The target was an ABM domain-containing protein, or possibly one domain of it, with this sequence: MYLVVFRNRKRADIDSAAYAADADRMDELARAQPGFLSFKSYVADDGEVIALSEWADEAAALAWRRVAEHAEVQAKGRRDYYESYTLFAGTPGRVHRFPSEPTDGAEPADRAEPC

The starting binder was a nanobody of 126 residues: EVQLVESGGGLVQAGDSLRLSCTASGRTSSILVTAWFRQAPGKEREFVSVILKGGSRTDYADSVRGRFSISADSAKNTVYLQMNSLKPEDTAVYYCAVAVFVVLPLLAQEKQYSHWGQGTQVTVSS

Modelled complex:
């Protein structure tokens, strides 16, 4: 699994309808990519957004980045939407899910309690 | 695309309560903020209340603060406006609106929001 976290703040002067249309298009493209697992955004009470995506592996995430970069050039205005951002990307050292998923070929390390 | 449907409007007496519902459908996972606006006859549309996704922040117009309460049921993709101690001056068409981004200074402004419902009529008689 490869995790991408996009922490950002939007500019005050962006066009709401244009951003919504661009965000919808990017969501469609991402969900269609091989190795896409999940995507969700969260907003803090101070307006900062965390966009979190999960990918099968780093290769899938990199392939998506190339698609996203081409779409951003085409959409021109998306790079101007953000006042600030930080992107975190990597393979998690540990993953623990609750409730646990059903298993037929379990990977014990992913189910062990941390020490 | 997101679609919004308001419900729960009606005719009531001064002092009564109503609860409006705004149910979202379509690409609802991208919604980060929901607000209520209202438009009385012959007046401009005005801000009523707002809630951020997750419920961590709410705000209200001064004219309704203490009487109205905004809440959400994320499992139902629904935002509620509980309106208590209704007054004739609360008579309006009430609209819900959503956006997929948040700019805190703009939360009370129409330009923050990209999708709007058709509105529901609330009439408060004396």
């Amino acid at each position: 699994m490869y995790l991408v976290v996009f922490r950002n703040r939007k500019r005050a002067d962006i066009d709401s309808a244009a951003y919504a249309a661009d965000a919808d298009r990017m969501d469609e493209l991402a969900r269609a990519q091989p190795g896409f697992l999940s995507f969700k955004s969260y907003v803090a009470d101070d307006g900062e957004v965390i966009a979190l995506s999960e990918w099968a592996d780093e290769a899938a995430a990199l392939a998506w980045r190339r698609v996203a970069e081409h779409a951003e050039v085409q959409a021109k205005g998306r790079r101007d939407y953000y006042e600030s951002y930080t992107l975190f990307a990597g393979t998690p050292g540990r993953v623990h899910r609750f409730p646990s998923e059903p298993t037929d070929g379990a990977e014990p390390a992913d189910r062990a309690e941390p020490c | 695309e997101v679609q919004l449907v308001e419900s729960g409007g009606g005719l009531v007496q001064a002092g009564d309560s109503l609860r409006l519902s705004c149910t979202a459908s379509g690409r609802t996972s991208s919604i980060l903020v929901t607000a209520w606006f209202r438009q009385a006859p012959g007046k401009e549309r005005e801000f009523v209340s707002v809630i951020l996704k997750g419920g961590s922040r709410t705000d209200y117009a001064d004219s309704v603060r203490g009487r109205f309460s905004i809440s959400a049921d994320s499992a139902k993709n629904t935002v509620y406006l509980q309106m208590n101690s209704l007054k004739p001056e609360d008579t309006a068409v009430y609209y819900c609106a959503v956006a997929v981004f948040v700019v805190l200074p703009l939360l009370a402004q129409e330009k923050q929001y990209s999708h709007w419902g058709q509105g529901t009529q609330v009439t408060v008689s004396s």

Positions are numbered sequentially along each chain, without antibody numbering. The structures and binding outcomes are all computed predictions, with no measured affinities behind them.

The site on the target had a helical side, running from S16 past Y19, A20 and A23 to the acidic D24, D27 and E28, with R31 just beyond. Strands supplied K10, S41, V43, G47 and V49, and loops added A12, I14, D45 and D46. The nanobody's CDR1 lay near the acidic end of the helix, CDR2 lay along target S41 to D45, and CDR3 reached from target Y19 across to D46. Each round tested replacements on the best design so far, which I'll call the incumbent.

Round one changed R to T at position 27, K to D at 53 and F to Y at 101. R27, in CDR1, had formed a salt bridge with target D27, and K53, in CDR2, a hydrogen bond to the backbone of target S41. F101, in CDR3, had nestled among target K10, I14, S16 and Y19. Introducing these replacements was predicted to lower binding. The variant could not be placed reliably on the target. Shedding positive charge near an acidic surface may have hurt, but no single replacement could be blamed.

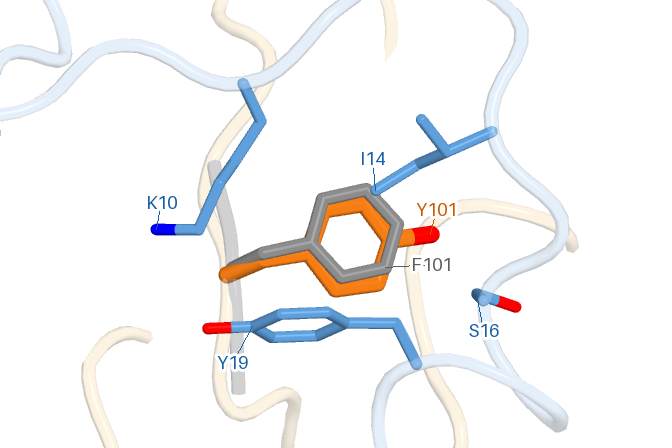
F to Y at position 101 is shown with target K10, I14, S16 and Y19, with the old side chain gray, the new one orange and the target's residues blue. Only one of the repeated predictions is pictured each time, with dashes for its possible hydrogen bonds; the text counts only contacts that most of the models share.

Round two changed R to W at position 57, L to P at 106 and K to I at 111. R57, in CDR2, had leaned on target D45 and hydrogen-bonded to its backbone, while the two CDR3 residues only grazed target A12 and S16, respectively. By the model's reckoning, this was a far weaker binder than the incumbent. No trustworthy pose emerged. Losing the arginine could have mattered, as could a proline constraining the loop.

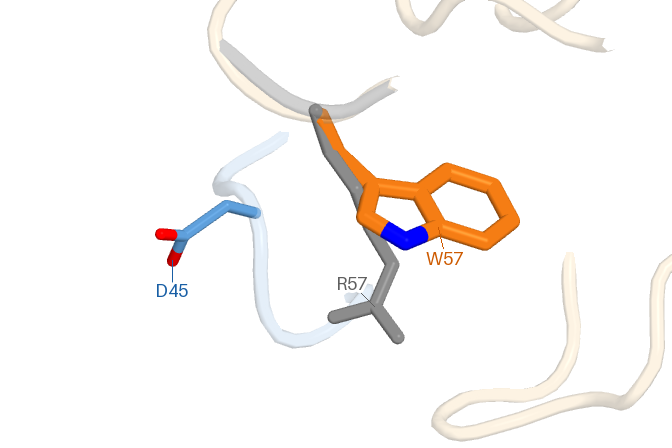
R to W at position 57 is shown beside target D45, with the variant laid onto the earlier design's pose.

Round three changed L to W at position 104, in CDR3, where the leucine had rested against target D46 and G47. In our computational screen, this was predicted to weaken binding greatly. The pose became uncertain, so I can only suggest that the indole was too bulky to lie against that turn.

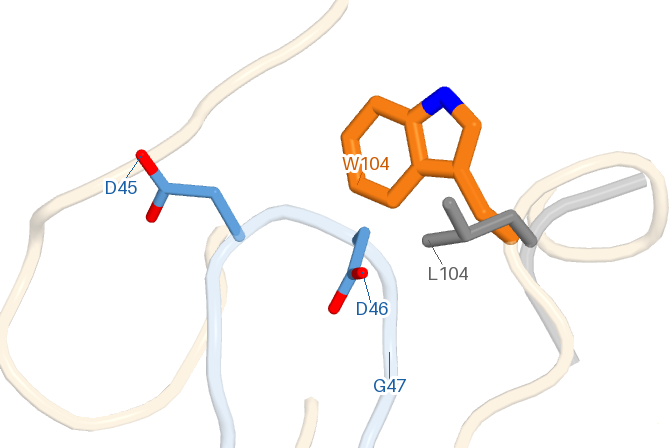
L to W at position 104 is shown with target D45, D46 and G47.

Round four changed Y to F at position 113, a CDR3 residue that had just brushed target S16. Introducing the phenylalanine was expected to lower binding sharply. There was no dependable pose, and so faint a contact did not explain the result. Perhaps the hydroxyl helped hold the nanobody's own loop in shape.

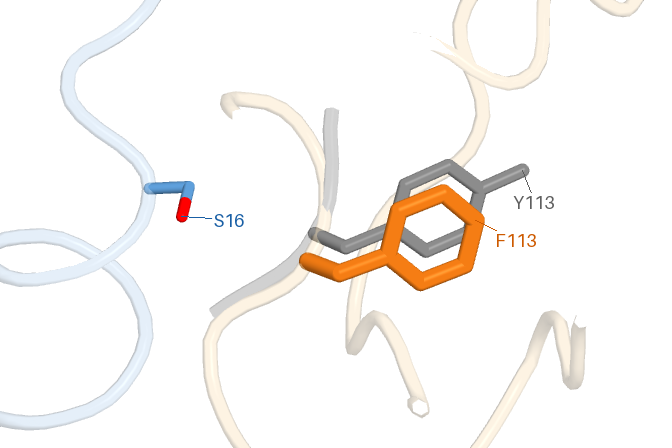
Y to F at position 113 is shown near target S16.

Round five changed R to Y at position 27, L to I at 32 and S to H at 56. R27 had lain against target D24 and paired with D27. L32, in CDR1, had covered target S41, V43 and V49, and S56, in CDR2, had skimmed target V43 to D45. The model judged this a much weaker binder than the incumbent. It found no convincing placement. A lost salt bridge, altered branching against the strands and a bulkier residue at 56 were all possible causes.

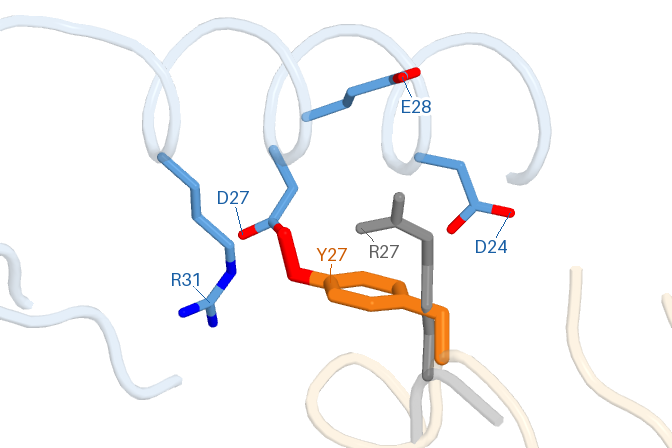
R to Y at position 27 is shown with target D24, D27, E28 and R31.

Round six changed R to K at position 27, S to Y at 56 and S to G at 114. The first two were again the salt-bridging arginine and the lightly touching serine, while S114, in CDR3, had made a backbone hydrogen bond to target S16. Our screen predicted a large loss of binding. The pose was again unreliable. Keeping a positive charge at 27 was not enough in this combination, although either other replacement might have been responsible.

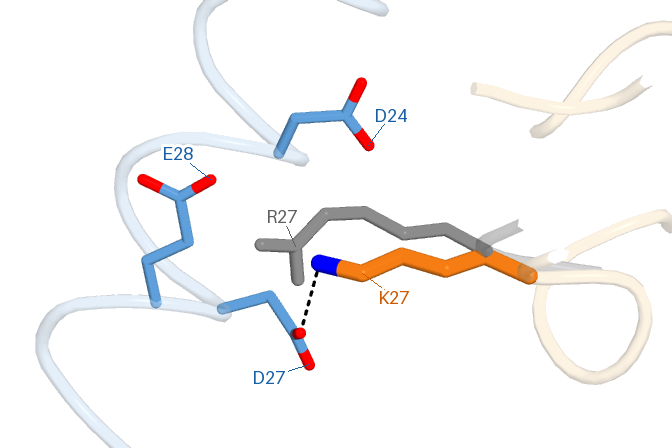
R to K at position 27 is shown with target D24, D27 and E28.

Round seven changed L to R at position 104, the leucine lying on target D46 and G47. Introducing arginine was predicted to lower binding. No firm pose was found, even though a positive charge might seem suited to neighboring aspartates. Taken with the tryptophan result, this suggested a spot that preferred a nonpolar side chain of moderate size.

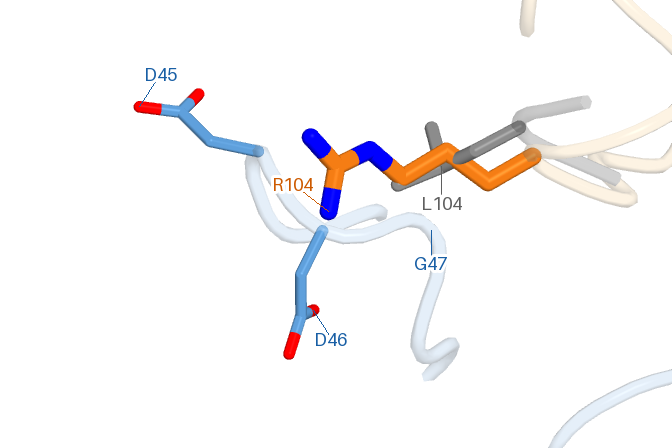
L to R at position 104 is shown with target D45, D46 and G47.

Round eight changed K to S at position 53, whose lysine had hydrogen-bonded to the backbone of target S41. By the model's reckoning, the variant bound about as well as the incumbent. The serine merely grazed target V43. Binder L32 picked up target Y42, and backbone bonding to target S16 passed from binder Q112 and S114 to K111. The lysine's bond seemed dispensable, but the replacement was not kept.

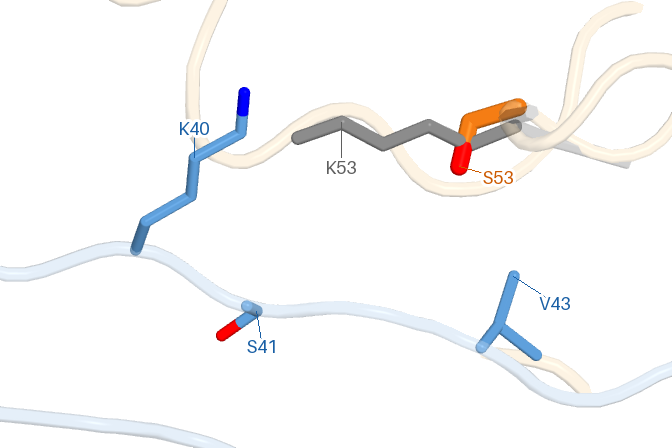
K to S at position 53 is shown with target K40, S41 and V43.

Round nine changed S to D at position 29, in CDR1, where the serine had barely reached target R31. In the screen, predicted binding was essentially unchanged. The aspartate stayed at the fringe of target R31, F39 and S41 and formed no salt bridge, which probably explained its small effect. Binder L32 gained target Y42, while binder V100 lost A20. The starting design remained the incumbent.

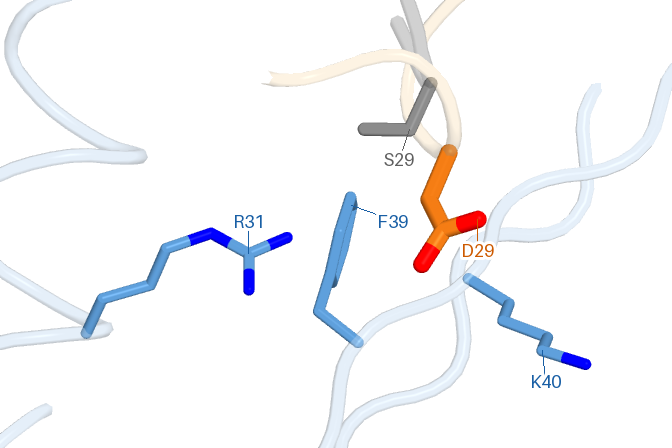
S to D at position 29 is shown with target R31, F39 and K40.

Round ten changed Q to L at position 112, in CDR3, where the glutamine's backbone had hydrogen-bonded to target S16. Introducing leucine was predicted to raise binding greatly, and this variant became the incumbent. The backbone bond survived. Binder S56 gained a hydrogen bond to the backbone of target V43, and binder K111 took over from S114 in bonding to target S16. Binder L32 lost its packing on target S41, and binder L52 its packing on D45. These exchanges did not readily explain so large a gain, and the leucine may instead have favored a useful loop conformation.

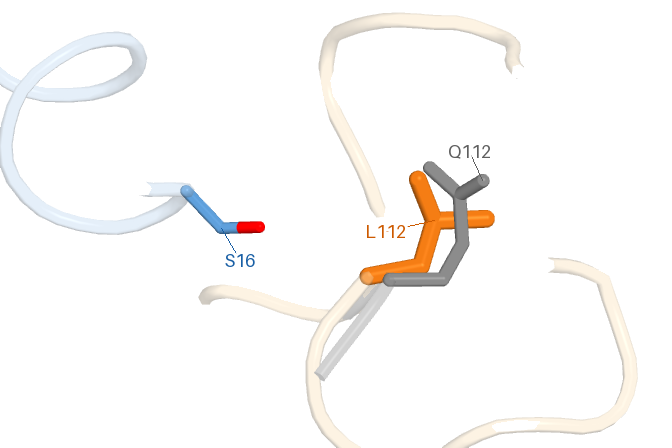
Q to L at position 112 is shown beside target S16.

Round eleven changed L to R at position 52, F to Y at 101 and L to F at 112. L52, in CDR2, had packed against target V43, F101 against target K10, I14, S16 and Y19, and L112 had bonded to target S16. The model rated this a far weaker binder than the incumbent. Positions 101 and 112 kept their partners. R52 hydrogen-bonded to the backbone of target A44 and D45, and binder R57 gained a salt bridge with D45. However, binder L52's packing on target V43 was gone, binder L32 left V49, and binder K53 and S56 lost their bonds to the strand. The new polar contacts may not have repaid that disruption, though the replacements were not tested separately.

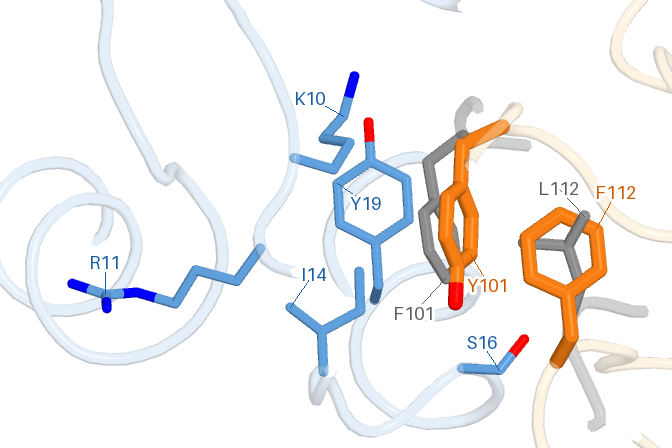
F to Y at position 101 and L to F at 112 are shown with target K10, R11, I14, S16 and Y19.

Round twelve changed S to N at position 29, S to A at 56 and F to W at 101. In the incumbent, S29 had hydrogen-bonded to target R31, and S56 had bonded to the backbone of target V43 and touched D45. F101 still sat among target K10, I14, S16 and Y19. Our screen predicted stronger binding, and all three were carried forward. W101 kept the old partners, reached target A12 and added a hydrogen bond to S16. Both serines' bonds disappeared, though A56 stayed against target D45. Binder L32 also lost target V43, and binder K111 its bond to S16. The larger ring, with its hydrogen-bond donor, was a plausible source of the gain, but the credit belonged to the set.

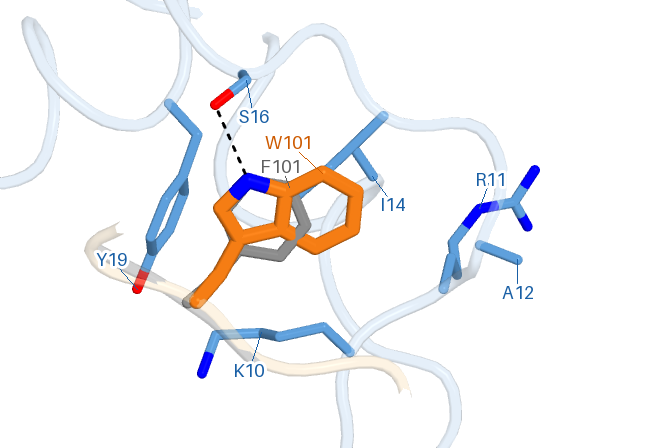
F to W at position 101 is shown with target K10, R11, A12, I14, S16 and Y19.

Round thirteen changed V to L at position 103, in CDR3, where the valine had fitted against target K10 and A12. Introducing leucine was expected to lower binding steeply. It retained only target A12, and binder W101 and L106 both lost their hold on that alanine. The longer side chain probably pushed its neighbors out of a snug arrangement.

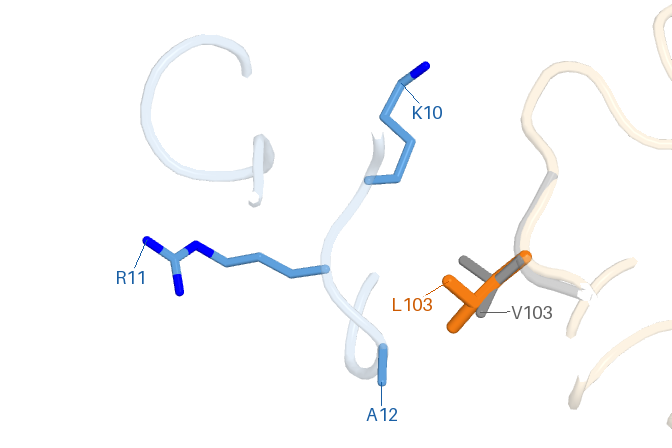
V to L at position 103 is shown with target K10, R11 and A12.

Round fourteen changed S to L at position 30, in CDR1, where the serine had scarcely touched target D24. By the model's reckoning, this was a stronger binder, and it became the incumbent. The leucine lay across target A23, D24 and D27. Binder N29 gained a hydrogen bond to target D27, and binder E1 a backbone bond to D24. Even an acidic helix offers nonpolar surface, here an alanine and the stems of the aspartates, and leucine was apparently long enough to cover it.

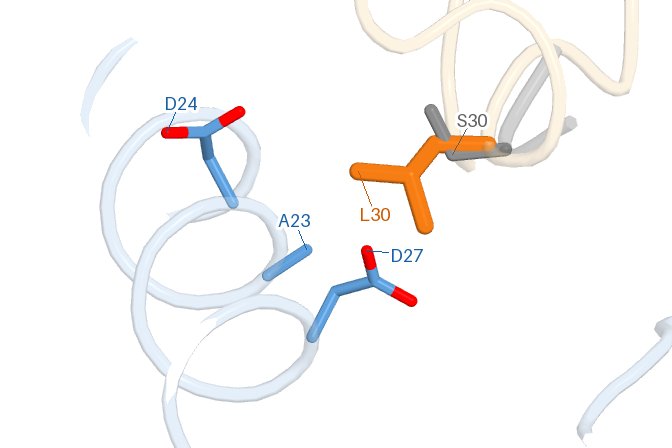
S to L at position 30 is shown with target A23, D24 and D27.

Round fifteen changed L to D at position 30, the leucine spanning target A23, D24 and D27. In our screen, this was predicted to weaken binding, so the leucine stayed. The aspartate gave up the packing and put a negative charge beside target D24 and D27, and the new bonds from binder E1 and N29 vanished. Repulsion and lost packing probably both contributed.

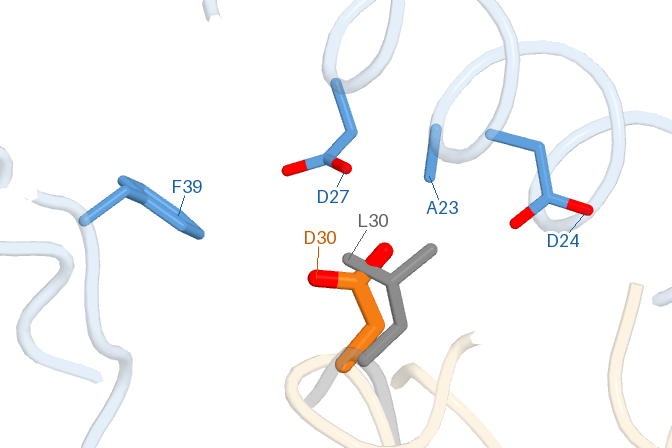
L to D at position 30 is shown with target A23, D24, D27 and F39.

The best design overall came from round fourteen. It carried S to N at position 29, S to L at 30, S to A at 56, F to W at 101 and Q to L at 112. It had a confidently modelled interface and was predicted to bind far better than the start.

Its sequence was: EVQLVESGGGLVQAGDSLRLSCTASGRTNLILVTAWFRQAPGKEREFVSVILKGGARTDYADSVRGRFSISADSAKNTVYLQMNSLKPEDTAVYYCAVAVWVVLPLLAQEKLYSHWGQGTQVTVSS

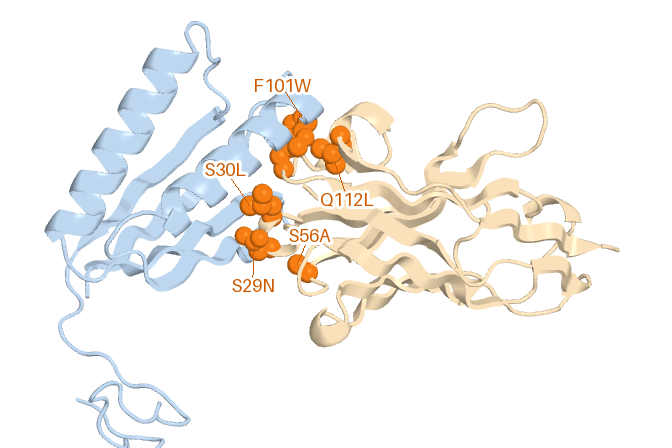
The whole final complex is shown with the target pale blue, the binder pale orange and the side chains that differ from the start as orange spheres.

So what did this target want? The predictions favored a closely fitted, largely nonpolar CDR3, with valine at 103 against target K10 and A12, and leucine at 104 against target D46 and G47. Tryptophan at 101 spanned target K10 to Y19 in the best design, though it was never tested alone. Leucine at 112 and tyrosine at 113 were also favored, for reasons the contacts left open.

On the acidic helix, the predictions favored leucine at binder position 30, alongside an R27 that formed salt bridges with target D24 and D27. Binder L32 and L52 covered target V49 and V43, and binder R57 held D45. Those residues and R27 looked worth keeping, although they were only ever replaced in combinations. Binder positions 29 and 53 seemed more forgiving. What the predictions discouraged was extra bulk at 103 or 104, removing the hydroxyl at 113, and a negative charge at 30 facing the target's aspartates.